# Mutating a helical minibinder against a Uma2 family endonuclease

The target is a bacterial Uma2 family endonuclease: MEIKKSSLASQKSKRNYTYRDYLDLPDDRNRYEILEGELIMGPAPITIHQRISRKIEIQLAYFVEKHNLGEIFDAPFDVIFGETNVIQPDLLFISNENKKILTEKNIQGAPDLIIEILSPATAYYDLIEKKEIYEKFGVQEYWIVDPKRQWIEIYTLTDRKYQLFQRQEIKGKIHSKILAGFELSLENIFK

The starting binder has 64 residues: MTLEEAERAFAERVARAFRHFGQALELVRRPPEWITLDLAERMFQEKMERAFDRFFEDLRELLR

Modelled complex:
């Protein structure tokens, strides 16, 4: 697997990237994120990633709107956790109780729920660095979706630490802890 | 920026690199294998190199 070496473009600068630096990044086809001051550059998502994201989003958006629980957003859309953490999650949910973080231009604070869909270019960050960041900043529920092996893991915060809430694969059904009553069949999203 | 601030930033980057390496090693043993040992080692090496490079850049700026 070839990891996007965001540090190749930035290794000569040797600087701690901030949100101000983020605003000056080129308008190209790359996705840029800042993780603990490191600039990360990734390619656009491929077809399977797009399909899975859409299928999950449809189910979440319908449930959230039907029950008037908040709003669902998808990438590209900036979530600013702080000066050195600017991330574009694949999908996110902001509850009505947390809507103060939503501004006209971006999200400034931790969404209640974030979903990341794995790819070879992003897996290291989603499984390790982003998971740590989401935990640190208080994202209540974090989903990691593996399109290749067809599993979903859901982590939820307990005493400021992520604990595995649920793991299902292939034909299972998942439930959200914070979206009570929500159910998603893995067969429906991976097919 | 003071020397003490540069040293503290370096120590923080090193600590984070080791923490992430430990997390990566736990994932190496878990199928499906998104994180290989080779990837974990490369990411750790890159994080350590960046930590040193950043520290020496800070020192150069302090000495100007």
């Amino acid at each position: 697997m070839e990891i996007k070496k965001s540090s190749l473009a930035s290794q000569k600068s040797k600087r701690n990237y901030t949100y101000r630096d983020y605003l000056d990044l080129p308008d190209d086809r790359n996705r840029y994120e800042i993780l603990e001051g490191e600039l990360i550059m990734g390619p656009a998502p491929i077809t399977i990633h797009q399909r899975i994201s859409r299928k999950i989003e449809i189910q979440l958006a319908y449930f959230v709107e039907k029950h008037n629980l908040g709003e669902i957003f998808d990438a590209p859309f900036d979530v600013i956790f702080g000066e050195t953490n600017v991330i574009q999650p694949d999908l996110l949910f902001i509850s009505n109780e947390n809507k103060k973080i939503l501004t006209e231009k971006n999200i400034q604070g931790a969404p209640d729920l974030i979903i990341e869909i794995l790819s070879p270019a992003t897996a290291y960050y989603d499984l390790i660095e982003k998971k740590e960041i989401y935990e640190k900043f208080g994202v209540q529920e974090y989903w990691i979706v593996d399109p290749k092996r067809q599993w979903i893991e859901i982590y939820t915060l307990t005493d400021r630490k992520y604990q595995l809430f649920q793991r299902q694969e292939i034909k299972g059904k998942i439930h959200s802890k914070i979206l009570a009553g929500f159910e998603l069949s893995l067969e429906n999203i991976f097919k | 920026m003071t020397l003490e601030e540069a040293e503290r930033a370096f120590a923080e980057r090193v600590a984070r690199a080791f923490r992430h390496f430990g997390q990566a090693l736990e994932l190496v043993r878990r199928p499906p294998e998104w994180i290989t040992l080779d990837l974990a080692e490369r990411m750790f090496q890159e994080k350590m190199e960046r930590a040193f490079d950043r520290f020496f850049e800070d020192l150069r700026e302090l000495l100007r």

The site includes a largely hydrophobic stretch of target helix (A123, Y124, Y125, L127, I128), the acidic residues E36, E38, E129 and E132, and a pocket around L118, P120 and D146. The binder meets it with two helices and their connecting loop. All structures and binding effects described here are computed, not measured.

Each variant is made from the parent, the best design so far, and compared with it.

## R16E and E46F

In the binder's first helix, R16 rests against target E36; in the second, E46 grazes target S7. The variant ranks lower. E16 sits near the like charge of target E132, and F46 only brushes target E38, whose salt bridge passes from binder K47 to R54. Charge repulsion may contribute.

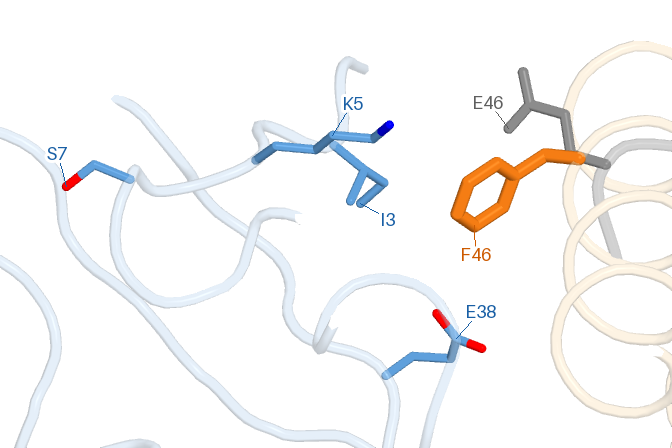
E46F is shown with the old side chain in gray, the new one in orange, and target I3, K5, S7 and E38 in blue. Dashes in these pictures mark polar contacts in a single prediction; a bond that most other predictions lack is treated as absent in the text.

## L39S and K47R

In the binder's second helix, L39 lightly contacts target Y124, while K47 forms salt bridges with target E38 and E129. The calculation disfavors this pair. S39 has no stable contact, and R47 keeps the E129 bridge but cedes the E38 bridge to binder R54. Lysine may fit better between these carboxylates.

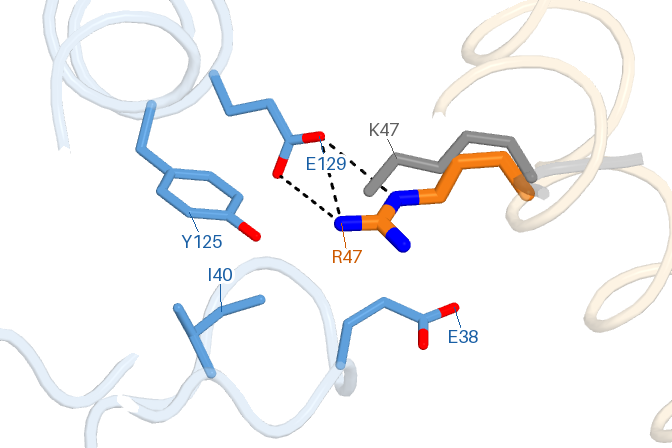
K47R is shown with target E38, I40, Y125 and E129.

## R16G and E46F

Binder R16, which lies against target E36, now becomes glycine, and E46, near target S7, again becomes phenylalanine. Binding is predicted to weaken. G16 loses contact, F46 skims target E38, and binder K47 again loses its E38 bridge, despite new contacts elsewhere. Repulsion at position 16 cannot explain both results; losing arginine or adding phenylalanine could.

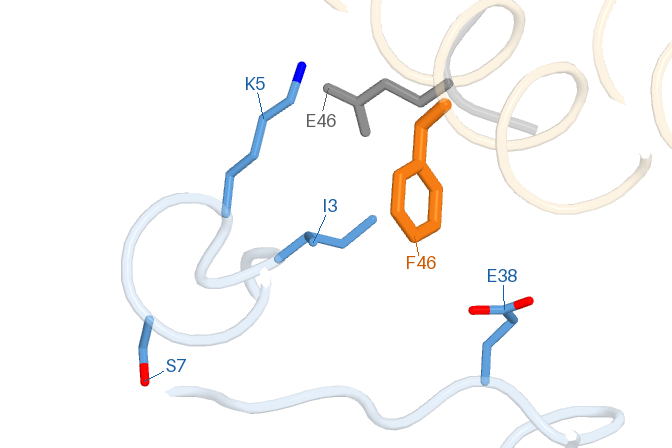
E46F appears beside target I3, K5, S7 and E38.

## R19S and Q23N

On the binder's first helix, R19 pairs with target E132 and Q23 lies against target I128. Shortening both ranks lower. N23 still reaches I128, but S19 hardly meets E132, making the lost salt bridge the likelier cause.

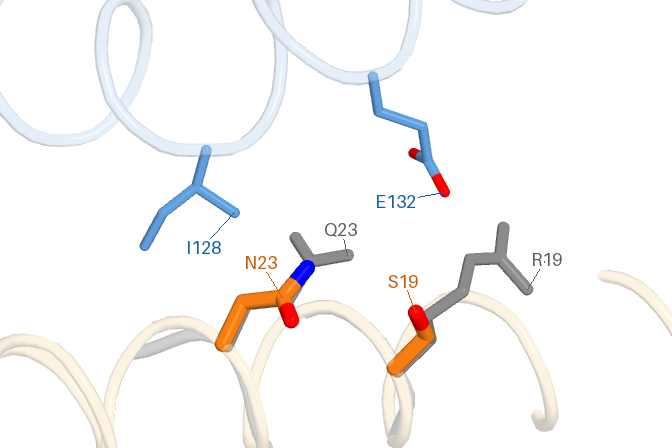
R19S and Q23N are shown with target I128 and E132.

## R54L and E57G

Late in the binder's second helix, R54 skims target K14, R15 and N16, while E57 has no stable contact. This variant ranks higher and becomes the parent. L54 settles against K14 and R15, although binder R50 loses its salt bridge to target E38. Leucine plausibly suits the aliphatic stems of these basic residues without adding positive charge, but its effect is not separated from that of E57G.

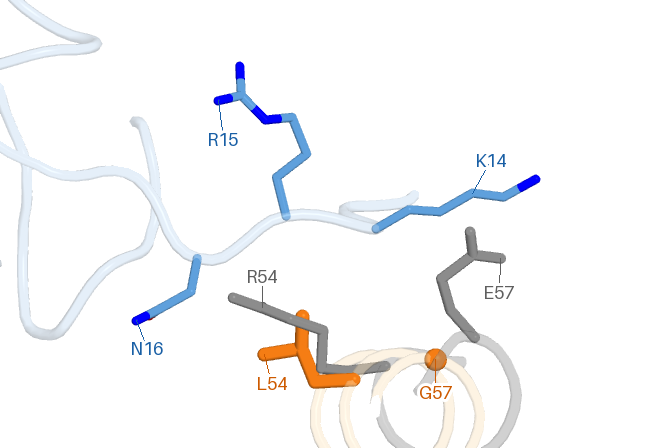
R54L and E57G are shown with target K14, R15 and N16.

## K47T and R50Y

Binder K47 bridges target E38 and E129. A turn away, R50 contacts target S13 and E38 and hydrogen-bonds to the backbone of target R15 and G37. The mutations are predicted to weaken binding greatly. T47 loses contact, and Y50 retains G37 and E38 but not S13 or R15. Removing positive charges beside an acidic patch is probably costly.

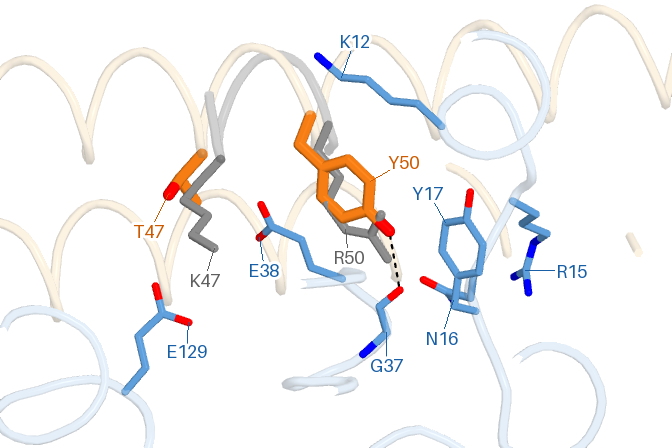
K47T and R50Y appear among target residues including R15, G37, E38 and E129.

## P32G and Q45R

In the binder's loop, P32 leans on target W151; Q45, in the second helix, has no lasting contact. The ranking is essentially unchanged, and the parent stays. G32 merely grazes target R149, and R45 finds no partner, suggesting that the proline contact is dispensable.

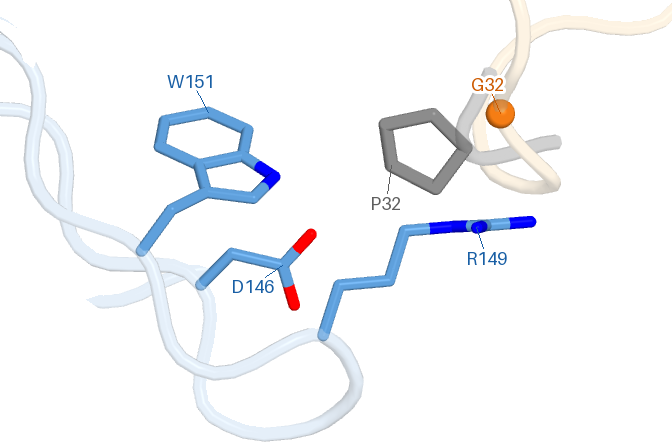
P32G is shown with target D146, R149 and W151.

## E46G and R50Q

Binder E46 has no stable contact in this parent, whereas R50 bonds to the target backbone at R15 and G37. The variant is disfavored by the calculation. Q50 loses those bonds and only brushes target E38, though binder D58 gains a salt bridge to R15. Glutamine probably lacks the necessary reach, and glycine may also loosen the helix.

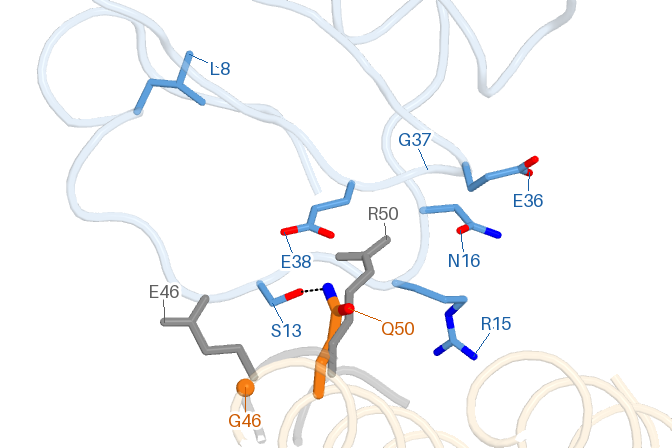
E46G and R50Q appear with target residues including S13, R15, G37 and E38.

## Q23R and E33Q

Binder Q23 contacts target I128, and loop residue E33 pairs with target R149. Predicted binding is about the same, so neither mutation is kept. R23 gains a salt bridge to target E132, while Q33 loses the one to R149. The changes may cancel, or both may matter little.

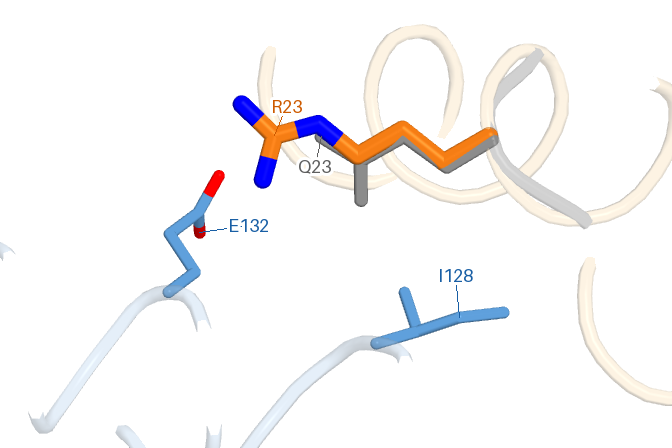
Q23R is shown with target I128 and E132.

## W34P and K47V

From the binder's loop, W34 fills the pocket lined by target L118, S119, P120, A123, L127 and K148, and hydrogen-bonds to target D146. Binder K47 bridges target E38 and E129. The variant ranks far lower. P34 reaches only target A123, L127 and R149, V47 loses contact, and the binder shifts position. Proline cannot supply the indole's broad surface or hydrogen-bond donor, nor valine the lysine's charge, so both probably contribute.

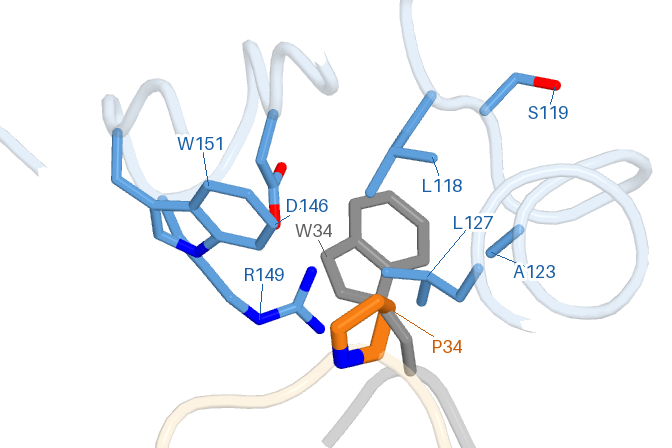
W34P appears with target residues including L118, A123, L127 and D146.

## A24S and L54P

In the binder's first helix, A24 lightly touches target Y124 and I128; in the second, L54 rests on target K14 and R15. Weaker binding is predicted. S24 changes little, but P54 loses K14, and contacts rearrange elsewhere, with binder R50 losing its bond to target G37. Proline may distort the second helix.

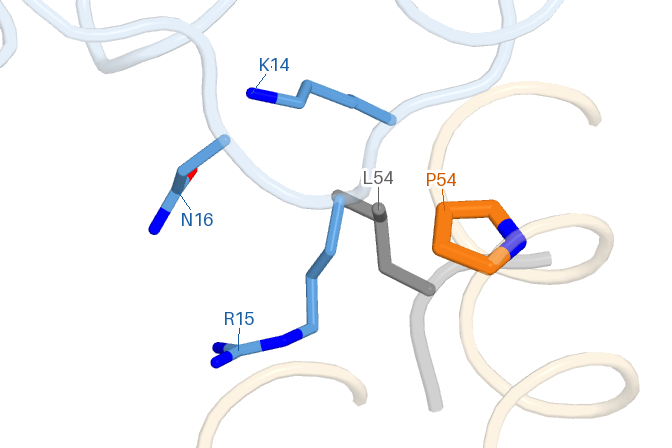
L54P is shown with target K14, R15 and N16.

## Q23K and P31L

Binder Q23 lies against target I128, while P31, in the loop, has no stable contact. The calculation favors this variant, which becomes the parent. K23 keeps I128 and adds a salt bridge to target E132. L31 nestles against target L127 and W151, although binder W34 loses L127 and binder E33 approaches the like charge of target D146. Either the added hydrophobic contact or the new charge pair could explain the gain.

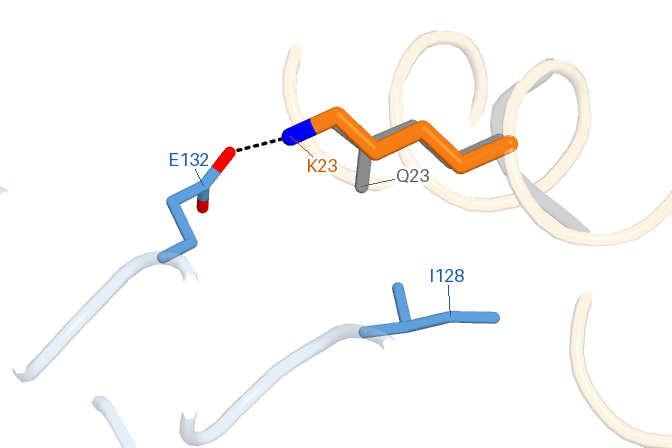
Q23K is shown with target I128 and E132.

## K23Q and L27A

Binder K23 contacts target I128 and E132, and L27, a turn further along, meets target L127 and I128. The variant ranks about level with the parent, which is retained. Q23 keeps I128 without the salt bridge, and A27 loses contact. The contacts do not explain why these losses cost so little.

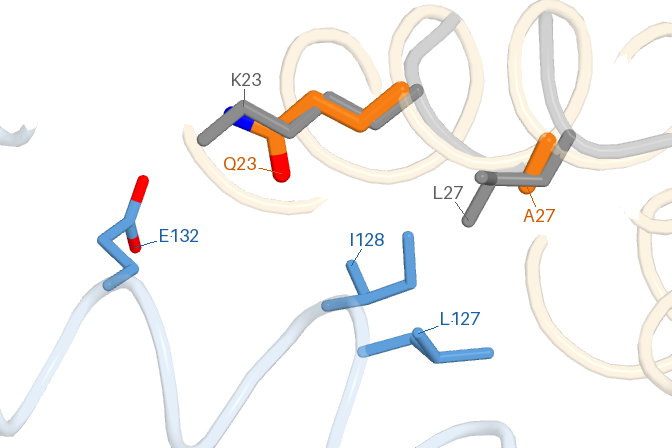
K23Q and L27A are shown with target L127, I128 and E132.

## R16I and I35Y

Binder R16 rests against target E36, and loop residue I35 against target Y124 and L127. The calculation strongly disfavors the pair. I16 loses contact, whereas Y35 adds target A123 and I128 and a hydrogen bond to the Y124 backbone. Elsewhere, binder R50 replaces R13 in bonding to target N16. Losing R16 may be costly, or the bulky tyrosine may strain the fit despite its extra contacts.

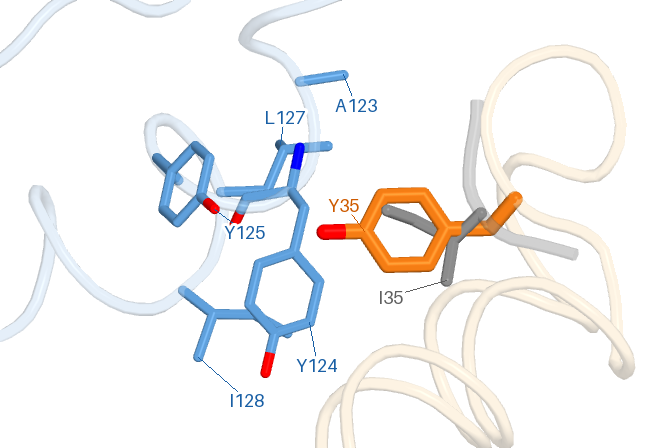
I35Y appears with target A123, Y124, Y125, L127 and I128.

## K23I and F56D

Binder K23 touches target I128 and pairs with target E132; F56, in the second helix, has no lasting target contact. Predicted binding hardly changes, and the parent stays. I23 keeps only I128, and D56 finds no partner. The lysine's salt bridge again seems dispensable, pointing indirectly to P31L as the source of the earlier gain.

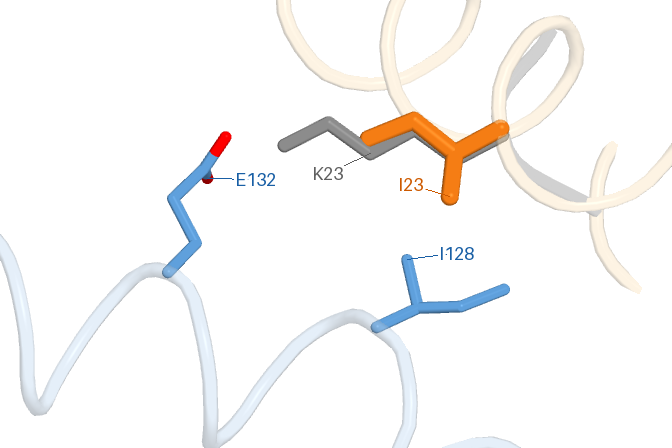
K23I is shown with target I128 and E132.

## R30H and E49P

At the end of the binder's first helix, R30 pairs with target E153 near the like charge of target R167. Binder E49 has no stable contact. This variant ranks lower. H30 loses the bridge and only grazes target R149, while target E38 trades binder K47 for R13 and R50. P49 makes no contact, but a proline within the second helix could cause that rearrangement.

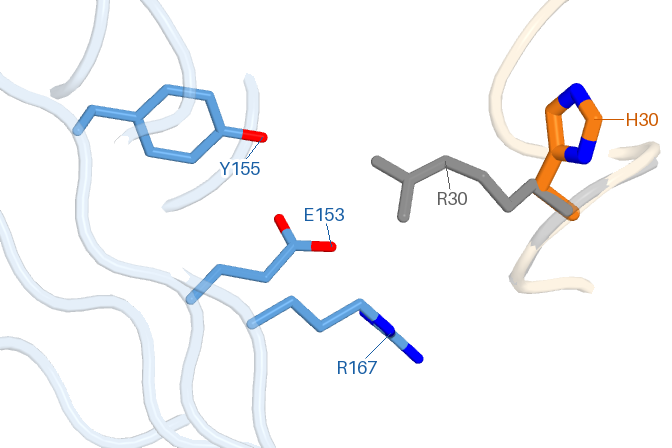
R30H is shown with target E153, Y155 and R167.

## H20D and A24Q

In the binder's first helix, H20 sits among target I128, E129 and E132, hydrogen-bonding to E132, and A24 skims target Y124 and I128. Binding is predicted to weaken sharply. Q24 meets Y124 and I128 more fully, but D20 loses the hydrogen bond and places a carboxylate beside E129 and E132. Repulsion is the likely cause, although crowding by glutamine cannot be excluded.

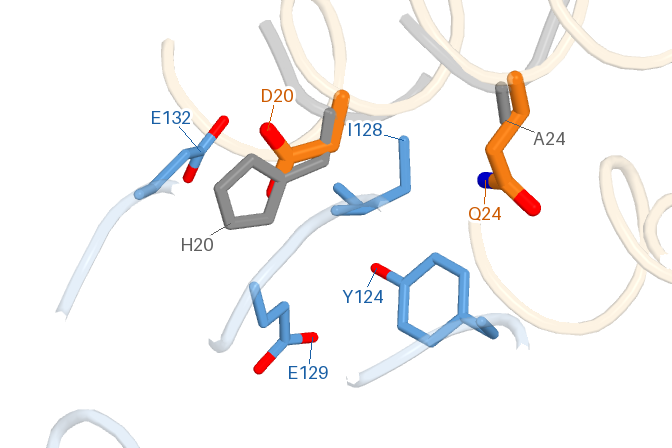
H20D and A24Q are shown with target Y124, I128, E129 and E132.

## The final design

The best design carries Q23K, P31L, R54L and E57G: MTLEEAERAFAERVARAFRHFGKALELVRRLPEWITLDLAERMFQEKMERAFDLFFGDLRELLR

It ranks far higher than the starting binder, and its interface is predicted with confidence.

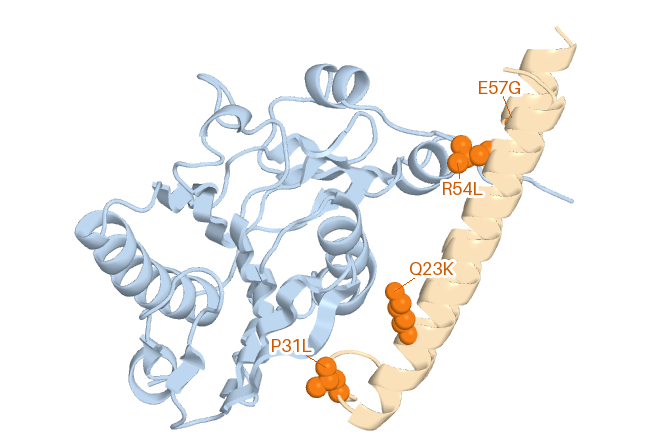
The final complex shows the target in pale blue and the binder in pale orange, with side chains that differ from the start as orange spheres.

## What this target wants from a binder

The predictions favor a hydrophobic binder loop, with W34 in the pocket by target D146, I35 against target Y124 and L127, and L31 against target L127 and W151. They also favor a nonpolar side chain at binder position 54, beside target K14 and R15.

Facing the acidic surface, they favor basic or hydrogen-bonding binder residues: R16 by target E36, R19 and H20 by target E132, K47 between target E38 and E129, and R50 reaching the target backbone at R15 and G37. Binder position 23 accepts varied side chains, and positions 27 and 32 appear tolerant of small ones.

The calculation disfavors variants with acidic residues at binder positions 16 or 20, aromatic replacements at 35 or 46, prolines in the second helix, or substitutions for W34, K47 or R50. Because the mutations come in pairs, each single-position preference remains an inference.